Student: The target is actin depolymerizing factor from Paragonimus, or possibly one domain of it, with this sequence: MASGIKANDHCFEVYNDIKRKRKYLYAIFKIVAADIVVDKTSDPGATFDDFFEDMKQRTESGCYAVLDFSAPGISGSHLVFTSWICDSLPVKTKMLYASSKDAFRRALDGIKFHIQASDLSEISLPSMTSAALVALNLHPIS

The binder is a nanobody, which starts as: QVQLVESGGGLVQAGGSLRLSCAASGSTSSILITGWYRQAPGKQRELVAAIARDGMIEYADSVKGRFTLSRDNAKNTVYLQMNSLKPEDTAVYYCNVDAAEEYWGQGTQVTVSS

Modelled complex:
């Protein structure tokens, strides 16, 4: 086991609710002791702005997230994994999230692309749209 | 339940080198991060270097290029090689482990004379 931190079963239940049922637009996950646990699931009718605000609120704690991402110019919606590790976090916190990221992401079958963000601008709608276009092998029209 | 035993501190001239050791025993399979902190008189304890279970290493900016952290998994021991020592490196150096709980060693004095 790479980091020694494991996601609990509830994380996978919530992820499958997003992936298979589209029950939530997004879910946020956090590390508590040696576990990854669900921190929050989106409310009915949630939007990208709600997602962004929830990520912004976690600037001083860090988090992971899964979002069913859609944007103008992109066909359909796609699951994206986000690791939010702001540069200002305590070093040990950054190390725990960084070292657990790949194992957790790989356990979530069906993720289309992932974002490693150290700054809020990297989680913005334009930035995530650009990342999605690259992952889908699409070019913006200029 | 993790016990930590530190060694390797001492008095050294500026420009010299020391190697600190932190040997862990007990529930060592639960260790997530092992690191070294230091506390100089009148200052707050600060992180020097830390190594995660997967081998990721971080250093404080003040020691980058001079200090090297390494690990011997067979011995459950983490080493801090301190080169090009400066008087401002003078401090008590503590081994620290993050597992389900946080554990500290007793500390070892490092004194760098000018």
């Amino acid at each position: 086991m790479a980091s020694g931190i494991k996601a609990n079963d509830h994380c996978f239940e919530v992820y499958n609710d997003i992936k298979r049922k589209r029950k939530y637009l997004y879910a946020i996950f956090k590390i508590v002791a040696a576990d990854i646990v669900v921190d929050k699931t989106s409310d009915p009718g949630a939007t990208f702005d709600d997602f962004f605000e929830d990520m912004k609120q976690r600037t001083e704690s860090g988090c992971y997230a899964v979002l069913d991402f859609s944007a103008p110019g992109i066909s359909g919606s796609h699951l994206v994994f986000t690791s939010w590790i702001c540069d200002s976090l305590p070093v040990k916190t950054k190390m725990l999230y960084a070292s657990s990221k790949d194992a957790f992401r790989r356990a979530l079958d069906g993720i289309k692309f992932h974002i490693q963000a150290s700054d809020l601008s990297e989680i913005s709608l334009p930035s995530m749209t650009s990342a999605a276009l690259v992952a889908l092998n699409l070019h913006p029209i200029s | 339940q993790v016990q930590l035993v530190e060694s390797g501190g001492g008095l050294v001239q500026a420009g010299g080198s020391l190697r600190l050791s932190c040997a862990a025993s007990g529930s060592t399979s639960s260790i997530l991060i092992t690191g070294w902190y230091r506390q100089a008189p009148g200052k707050q304890r600060e992180l020097v270097a830390a190594i995660a279970r997967d081998g990721m290493i971080e250093y404080a900016d003040s020691v980058k290029g001079r200090f090297t952290l390494s690990r011997d998994n067979a011995k459950n021991t983490v080493y801090l090689q301190m080169n090009s020592l400066k008087p401002e490196d003078t401090a008590v150096y503590y081994c620290n482990v993050d597992a389900a709980e946080e554990y500290w060693g007793q500390g070892t004095q490092v004194t760098v004379s000018s």

Where does it sit?

Tutor: Against a helical stretch of the target that includes Val91, Lys92, Met95, Leu96 and Ser99, and against loops near the N-terminus and around Ala34. Numbering runs sequentially along each chain, with no antibody scheme. All structures and outcomes here come from computation, not experiment. Each design is compared with the reference, meaning the best design so far.

Student: Is predicted binding impaired by N96H?

Tutor: Yes, severely. The binder's Asn96, in CDR3, hydrogen bonds to the target's Lys92, which also meets the binder's Tyr37, Asp98 and Glu102. With histidine, no reliable binding arrangement emerges. The larger ring may not fit this polar cluster.

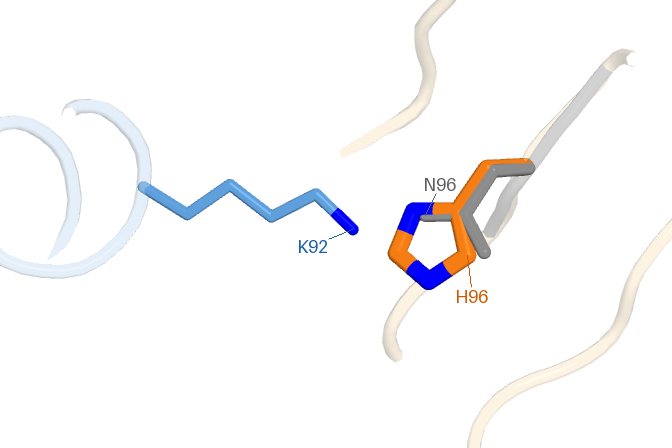
N96H laid onto the earlier design's pose beside Lys92, with the old side chain gray, the new one orange and target residues blue. The close-ups each come from a single predicted structure, whose polar contacts are dashed; the text goes by what most predictions agree on, which may be fewer bonds.

Student: Would A50G be a predicted gain or loss for binding?

Tutor: A large loss. Ala50, in the binder's CDR2, rests against the target's Met95, and with glycine the model cannot settle on a pose. Removing the methyl group plausibly costs a snug hydrophobic contact and makes the backbone floppier.

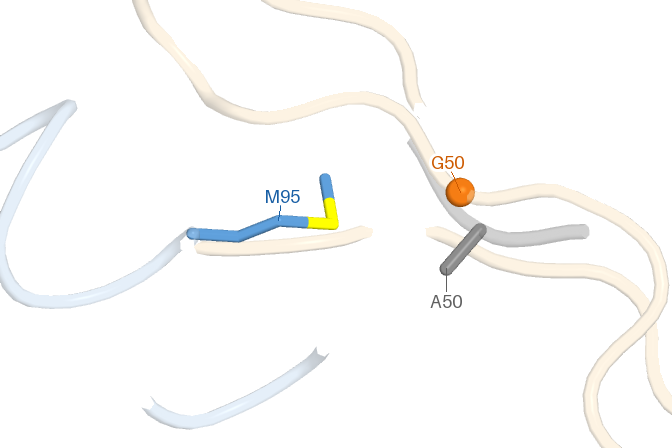
A50G beside the target's Met95.

Student: Would you expect D54L to loosen the binder's hold?

Tutor: Yes, the modelled hold loosens greatly. Asp54, in CDR2, lies against the target's Ser99, while the leucine variant has no dependable placement. A greasy side chain may be a poor neighbor for that hydroxyl, or may disturb the loop's turn.

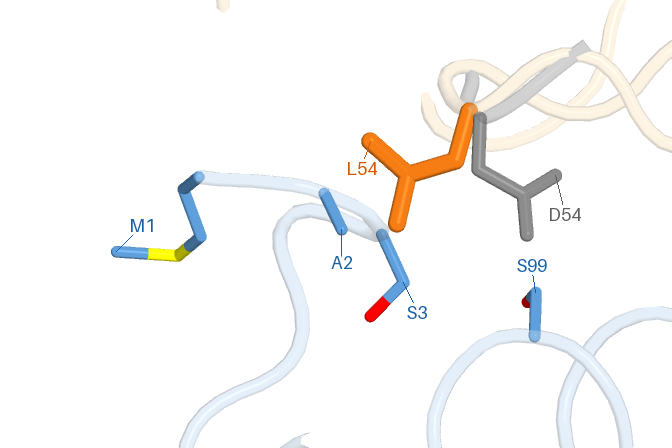
D54L laid onto the earlier design's pose, with the target's Met1, Ala2, Ser3 and Ser99.

Student: True or false: I33F/R53N strengthens predicted binding.

Tutor: False; it gets much weaker. The binder's Ile33, in CDR1, nestles against the target's Lys92, Met95 and Leu96, and its Arg53, in CDR2, touches Ser3 and Gly4. The double mutant yields no trustworthy complex. Phenylalanine might crowd the helix, or asparagine might fall short of the loop, but the two effects cannot be separated.

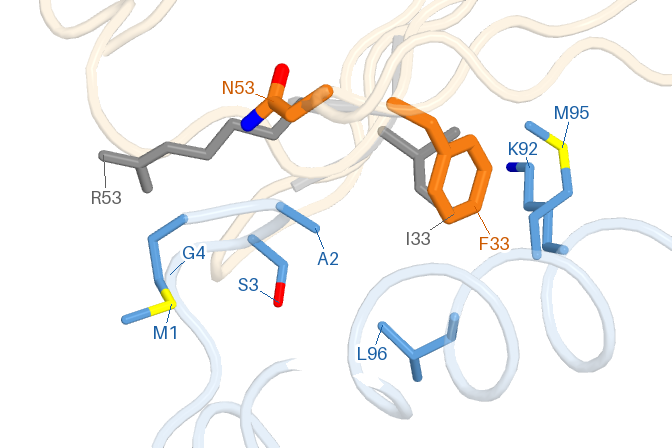
I33F/R53N with the target's Met1 through Gly4, Lys92, Met95 and Leu96.

Student: Would A50M tighten or loosen the modelled grip?

Tutor: Loosen it. Alanine's contact with the target's Met95 again gives way to an uncertain pose. Since glycine and methionine both fare worse, I infer that this spot suits a methyl group and has little room for more.

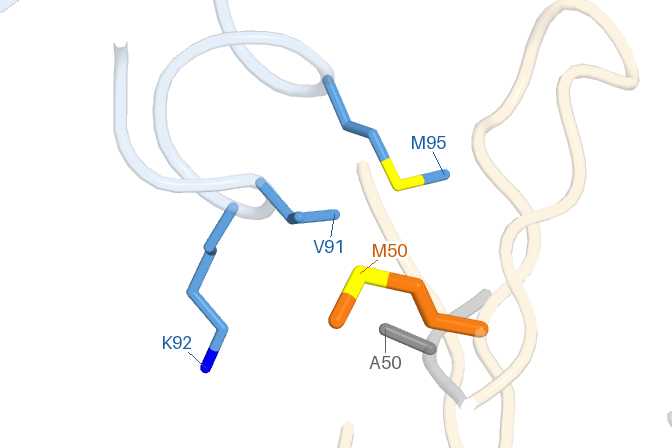
A50M with the target's Val91, Lys92 and Met95.

Student: Is the R53Y variant predicted to bind worse?

Tutor: No, better. Where arginine touched the target's Ser3 and Gly4, tyrosine lies against Gly4, Ile5 and Ser99 and hydrogen bonds to Ser100. Its flat ring and polar tip seem suited to bridging the N-terminal loop and the helix. Elsewhere, the binder's Ser29 gains a backbone-to-backbone hydrogen bond with Ser3, its Asp54 hydrogen bonds to Ser99, and its Arg71 reaches Met1. This design becomes the reference.

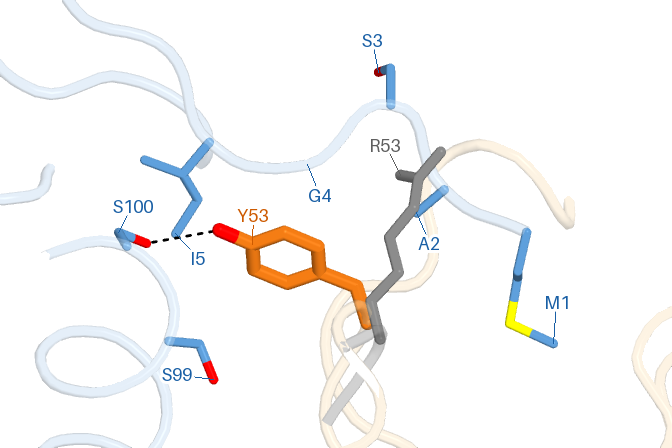
R53Y with the target's Met1 through Ile5, Ser99 and Ser100.

Student: Is computed binding impaired by S29G?

Tutor: Yes, impaired. The backbone of this CDR1 residue now hydrogen bonds to the backbone of the target's Ala2 instead of Ser3. One bond replaces another, so the contacts alone don't explain the loss, though glycine's flexibility could make the pairing less stable.

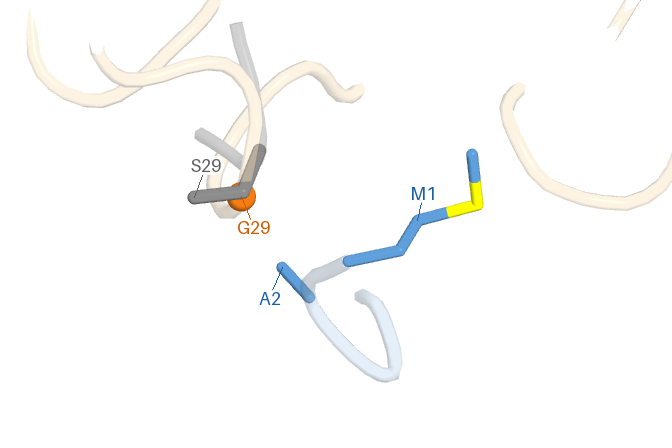
S29G with the target's Met1 and Ala2.

Student: Would I31E/D54N be a gain or a loss?

Tutor: A predicted loss. The binder's Ile31, in CDR1, leans on the target's Met1, whereas glutamate only grazes Ser3. Asn54 stays against Ser99 but hydrogen bonds to its backbone. Some contacts appear, including binder Ile33 with Met95, but the binder loses Tyr37's hydrogen bond to Lys92, Tyr53's contact with Ile5 and Arg71's with Met1. Giving up hydrophobic contact may matter, though neither mutation can be blamed individually.

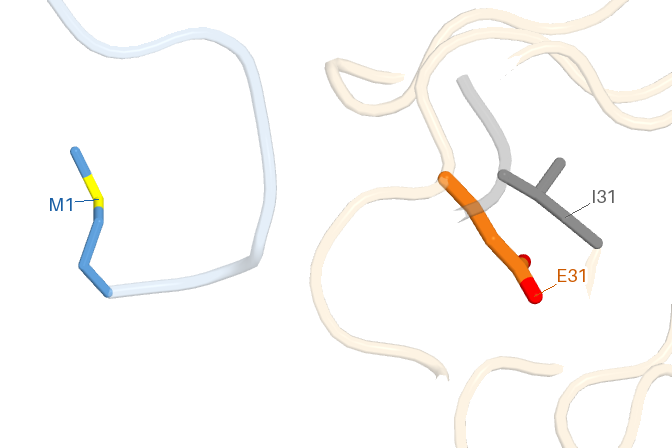
I31E beside the target's Met1.

Student: Would you expect Y53I to loosen the hold?

Tutor: Yes, it is predicted to loosen sharply. Isoleucine touches only the target's Ser3, abandoning tyrosine's contacts with Gly4, Ile5, Ser99 and Ser100. The binder's Ile33 picks up Met95, but the supporting interactions that Ser29, Asp54 and Arg71 gained with tyrosine disappear. Hydrophobicity alone seems insufficient without the ring's reach and hydroxyl.

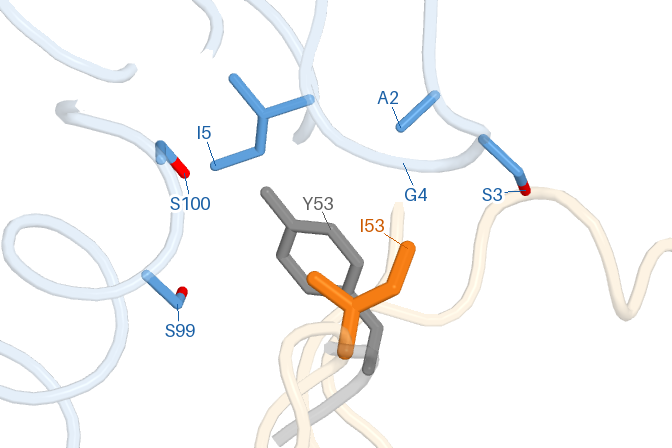
Y53I with the target's Ala2 through Ile5, Ser99 and Ser100.

Student: True or false: E58W strengthens modelled binding.

Tutor: True, it improves. Both side chains at this CDR2 position contact the target's Val91 and Met95. Those are nonpolar, so a broad indole ring probably covers them better than a charged glutamate. The binder's framework residue Leu47 also gains contact with Lys92. The reference now carries R53Y/E58W.

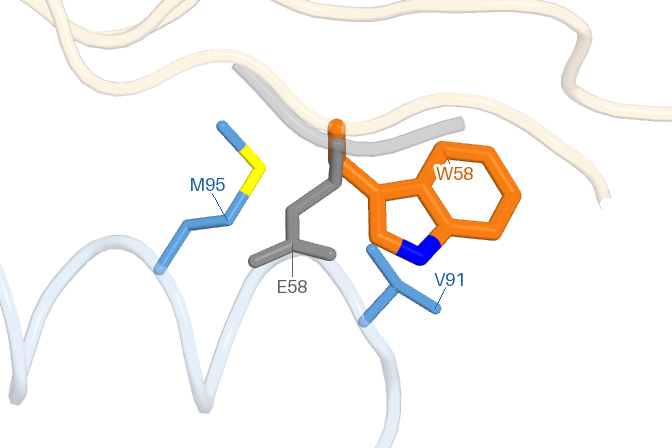
E58W with the target's Val91 and Met95.

Student: Would D98W tighten or loosen the grip?

Tutor: Loosen it, by prediction. The binder's Asp98, in CDR3, forms a salt bridge with the target's Lys92. Tryptophan still touches that lysine and, along with the binder's Leu32, reaches Leu96, but the salt bridge is gone. So are the binder's Leu47 contact with Lys92, Tyr53 contact with Ile5 and Asp54 hydrogen bond to Ser99. Added bulk apparently cannot replace a polar partner for the lysine.

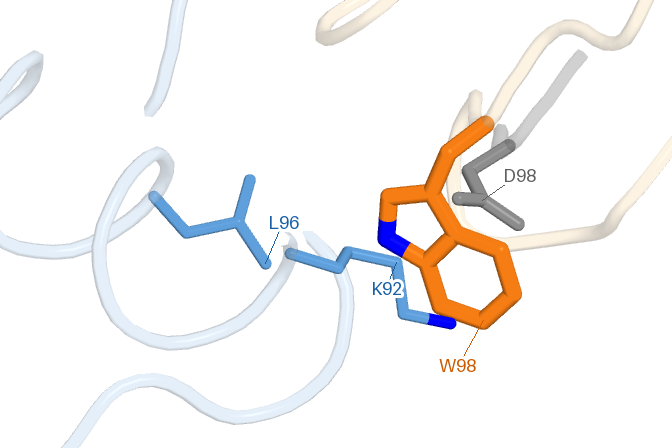
D98W with the target's Lys92 and Leu96.

Student: Is the M56L/A100V variant expected to bind worse?

Tutor: No, better. In the reference, the binder's Met56, in CDR2, touches the target's Ala98, while leucine sits against Met95 instead. In CDR3, Ala100 has no lasting contact, whereas valine reaches the target's Ala33. Both new contacts are hydrophobic, and either or both could account for the gain. The two mutations join the reference.

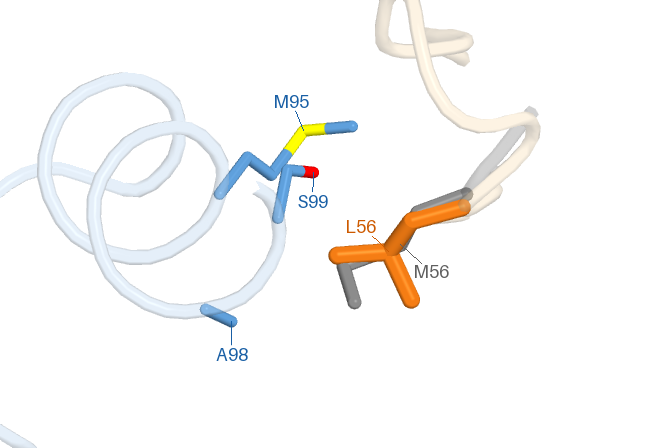
M56L with the target's Met95, Ala98 and Ser99.

Student: Is predicted binding impaired by D98K?

Tutor: Yes, badly. Aspartate's salt bridge to the target's Lys92 becomes impossible, and the model finds no convincing complex. The likely cause is repulsion between two positive charges.

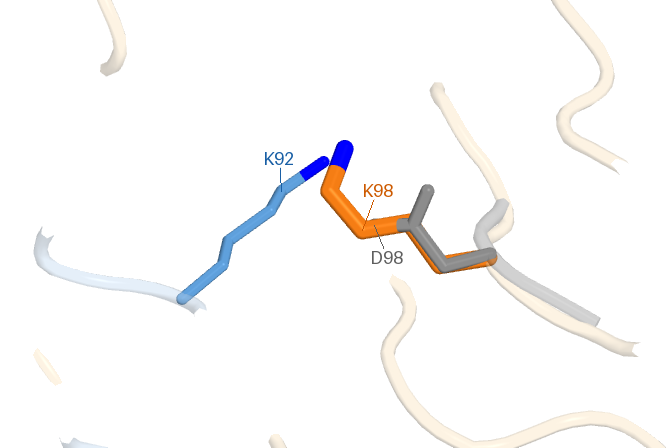
D98K laid onto the earlier design's pose beside the target's Lys92.

Student: Would D98T be a gain or a loss?

Tutor: Neither one, as computed. Threonine hydrogen bonds to the target's Lys92, and the binder's Glu102 supplies a salt bridge to it instead. The binder's Leu32 gains contact with Leu96, while its Tyr37 loses some contact with Lys92. Taken with tryptophan and lysine, this suggests that position 98 needs a small hydrogen bond acceptor more than a negative charge. The reference keeps Asp98.

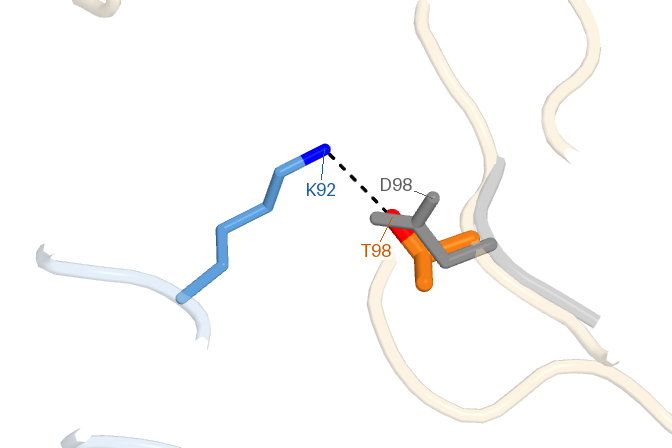
D98T beside the target's Lys92.

Student: Would you expect D54E/L56F to loosen the hold?

Tutor: Yes, the predicted hold is far looser. The binder's Glu54 still touches the target's Ser99 but lacks aspartate's hydrogen bond, and Phe56 meets Met95 as leucine did. New contacts don't compensate: binder Leu32 with Leu96, Ile33 with Met95, and a Tyr53 hydrogen bond to Ile5's backbone. Both replacements are larger and may strain CDR2, but the contacts don't explain so big a drop or show which is responsible.

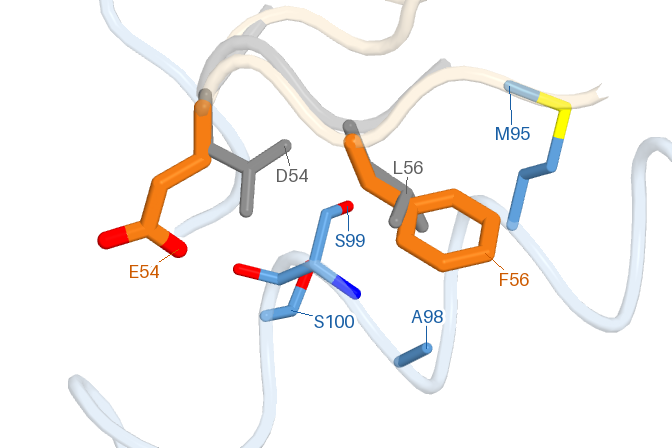
D54E/L56F with the target's Met95, Ala98, Ser99 and Ser100.

Student: Which design is best overall?

Tutor: The one carrying R53Y/M56L/E58W/A100V. It is predicted to bind far better than the starting nanobody, and its interface is modelled with confidence. Its sequence is: QVQLVESGGGLVQAGGSLRLSCAASGSTSSILITGWYRQAPGKQRELVAAIAYDGLIWYADSVKGRFTLSRDNAKNTVYLQMNSLKPEDTAVYYCNVDAVEEYWGQGTQVTVSS

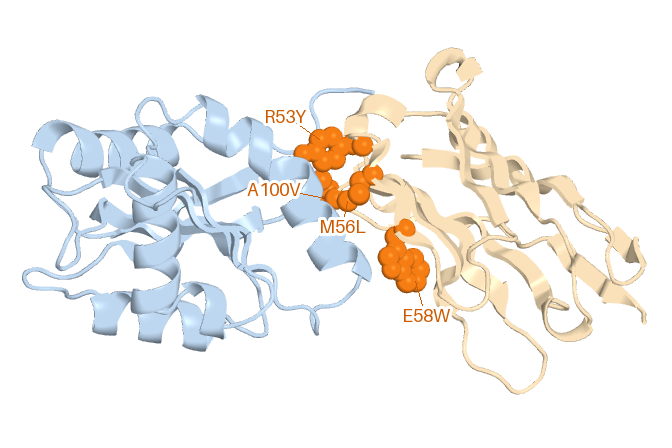
The final complex, with the target pale blue, the binder pale orange and side chains that differ from the start as orange spheres.

Student: So what does this target want from a binder?

Tutor: The predictions favor three features. The first is polar partners around the target's Lys92: binder Tyr37, Asn96, and aspartate or threonine at 98.

The second is well-fitted hydrophobic cover for the target's Val91, Met95 and Leu96. That means a small alanine at binder position 50 and a broad tryptophan at 58, alongside Ile33 and Leu47. Leu56 on Met95 and Val100 on the target's Ala33 are favored as a pair.

The third is a bridge from the target's N-terminal loop to Ser99 and Ser100, made by the binder's Tyr53 and supported by a short, polar Asp54, with Leu32 also against the loop.

The predictions disfavor glycine at binder positions 29 and 50, methionine at 50, isoleucine at 53 and leucine at 54. Facing Lys92, they argue against histidine at 96 and against a bulky ring or positive charge at 98.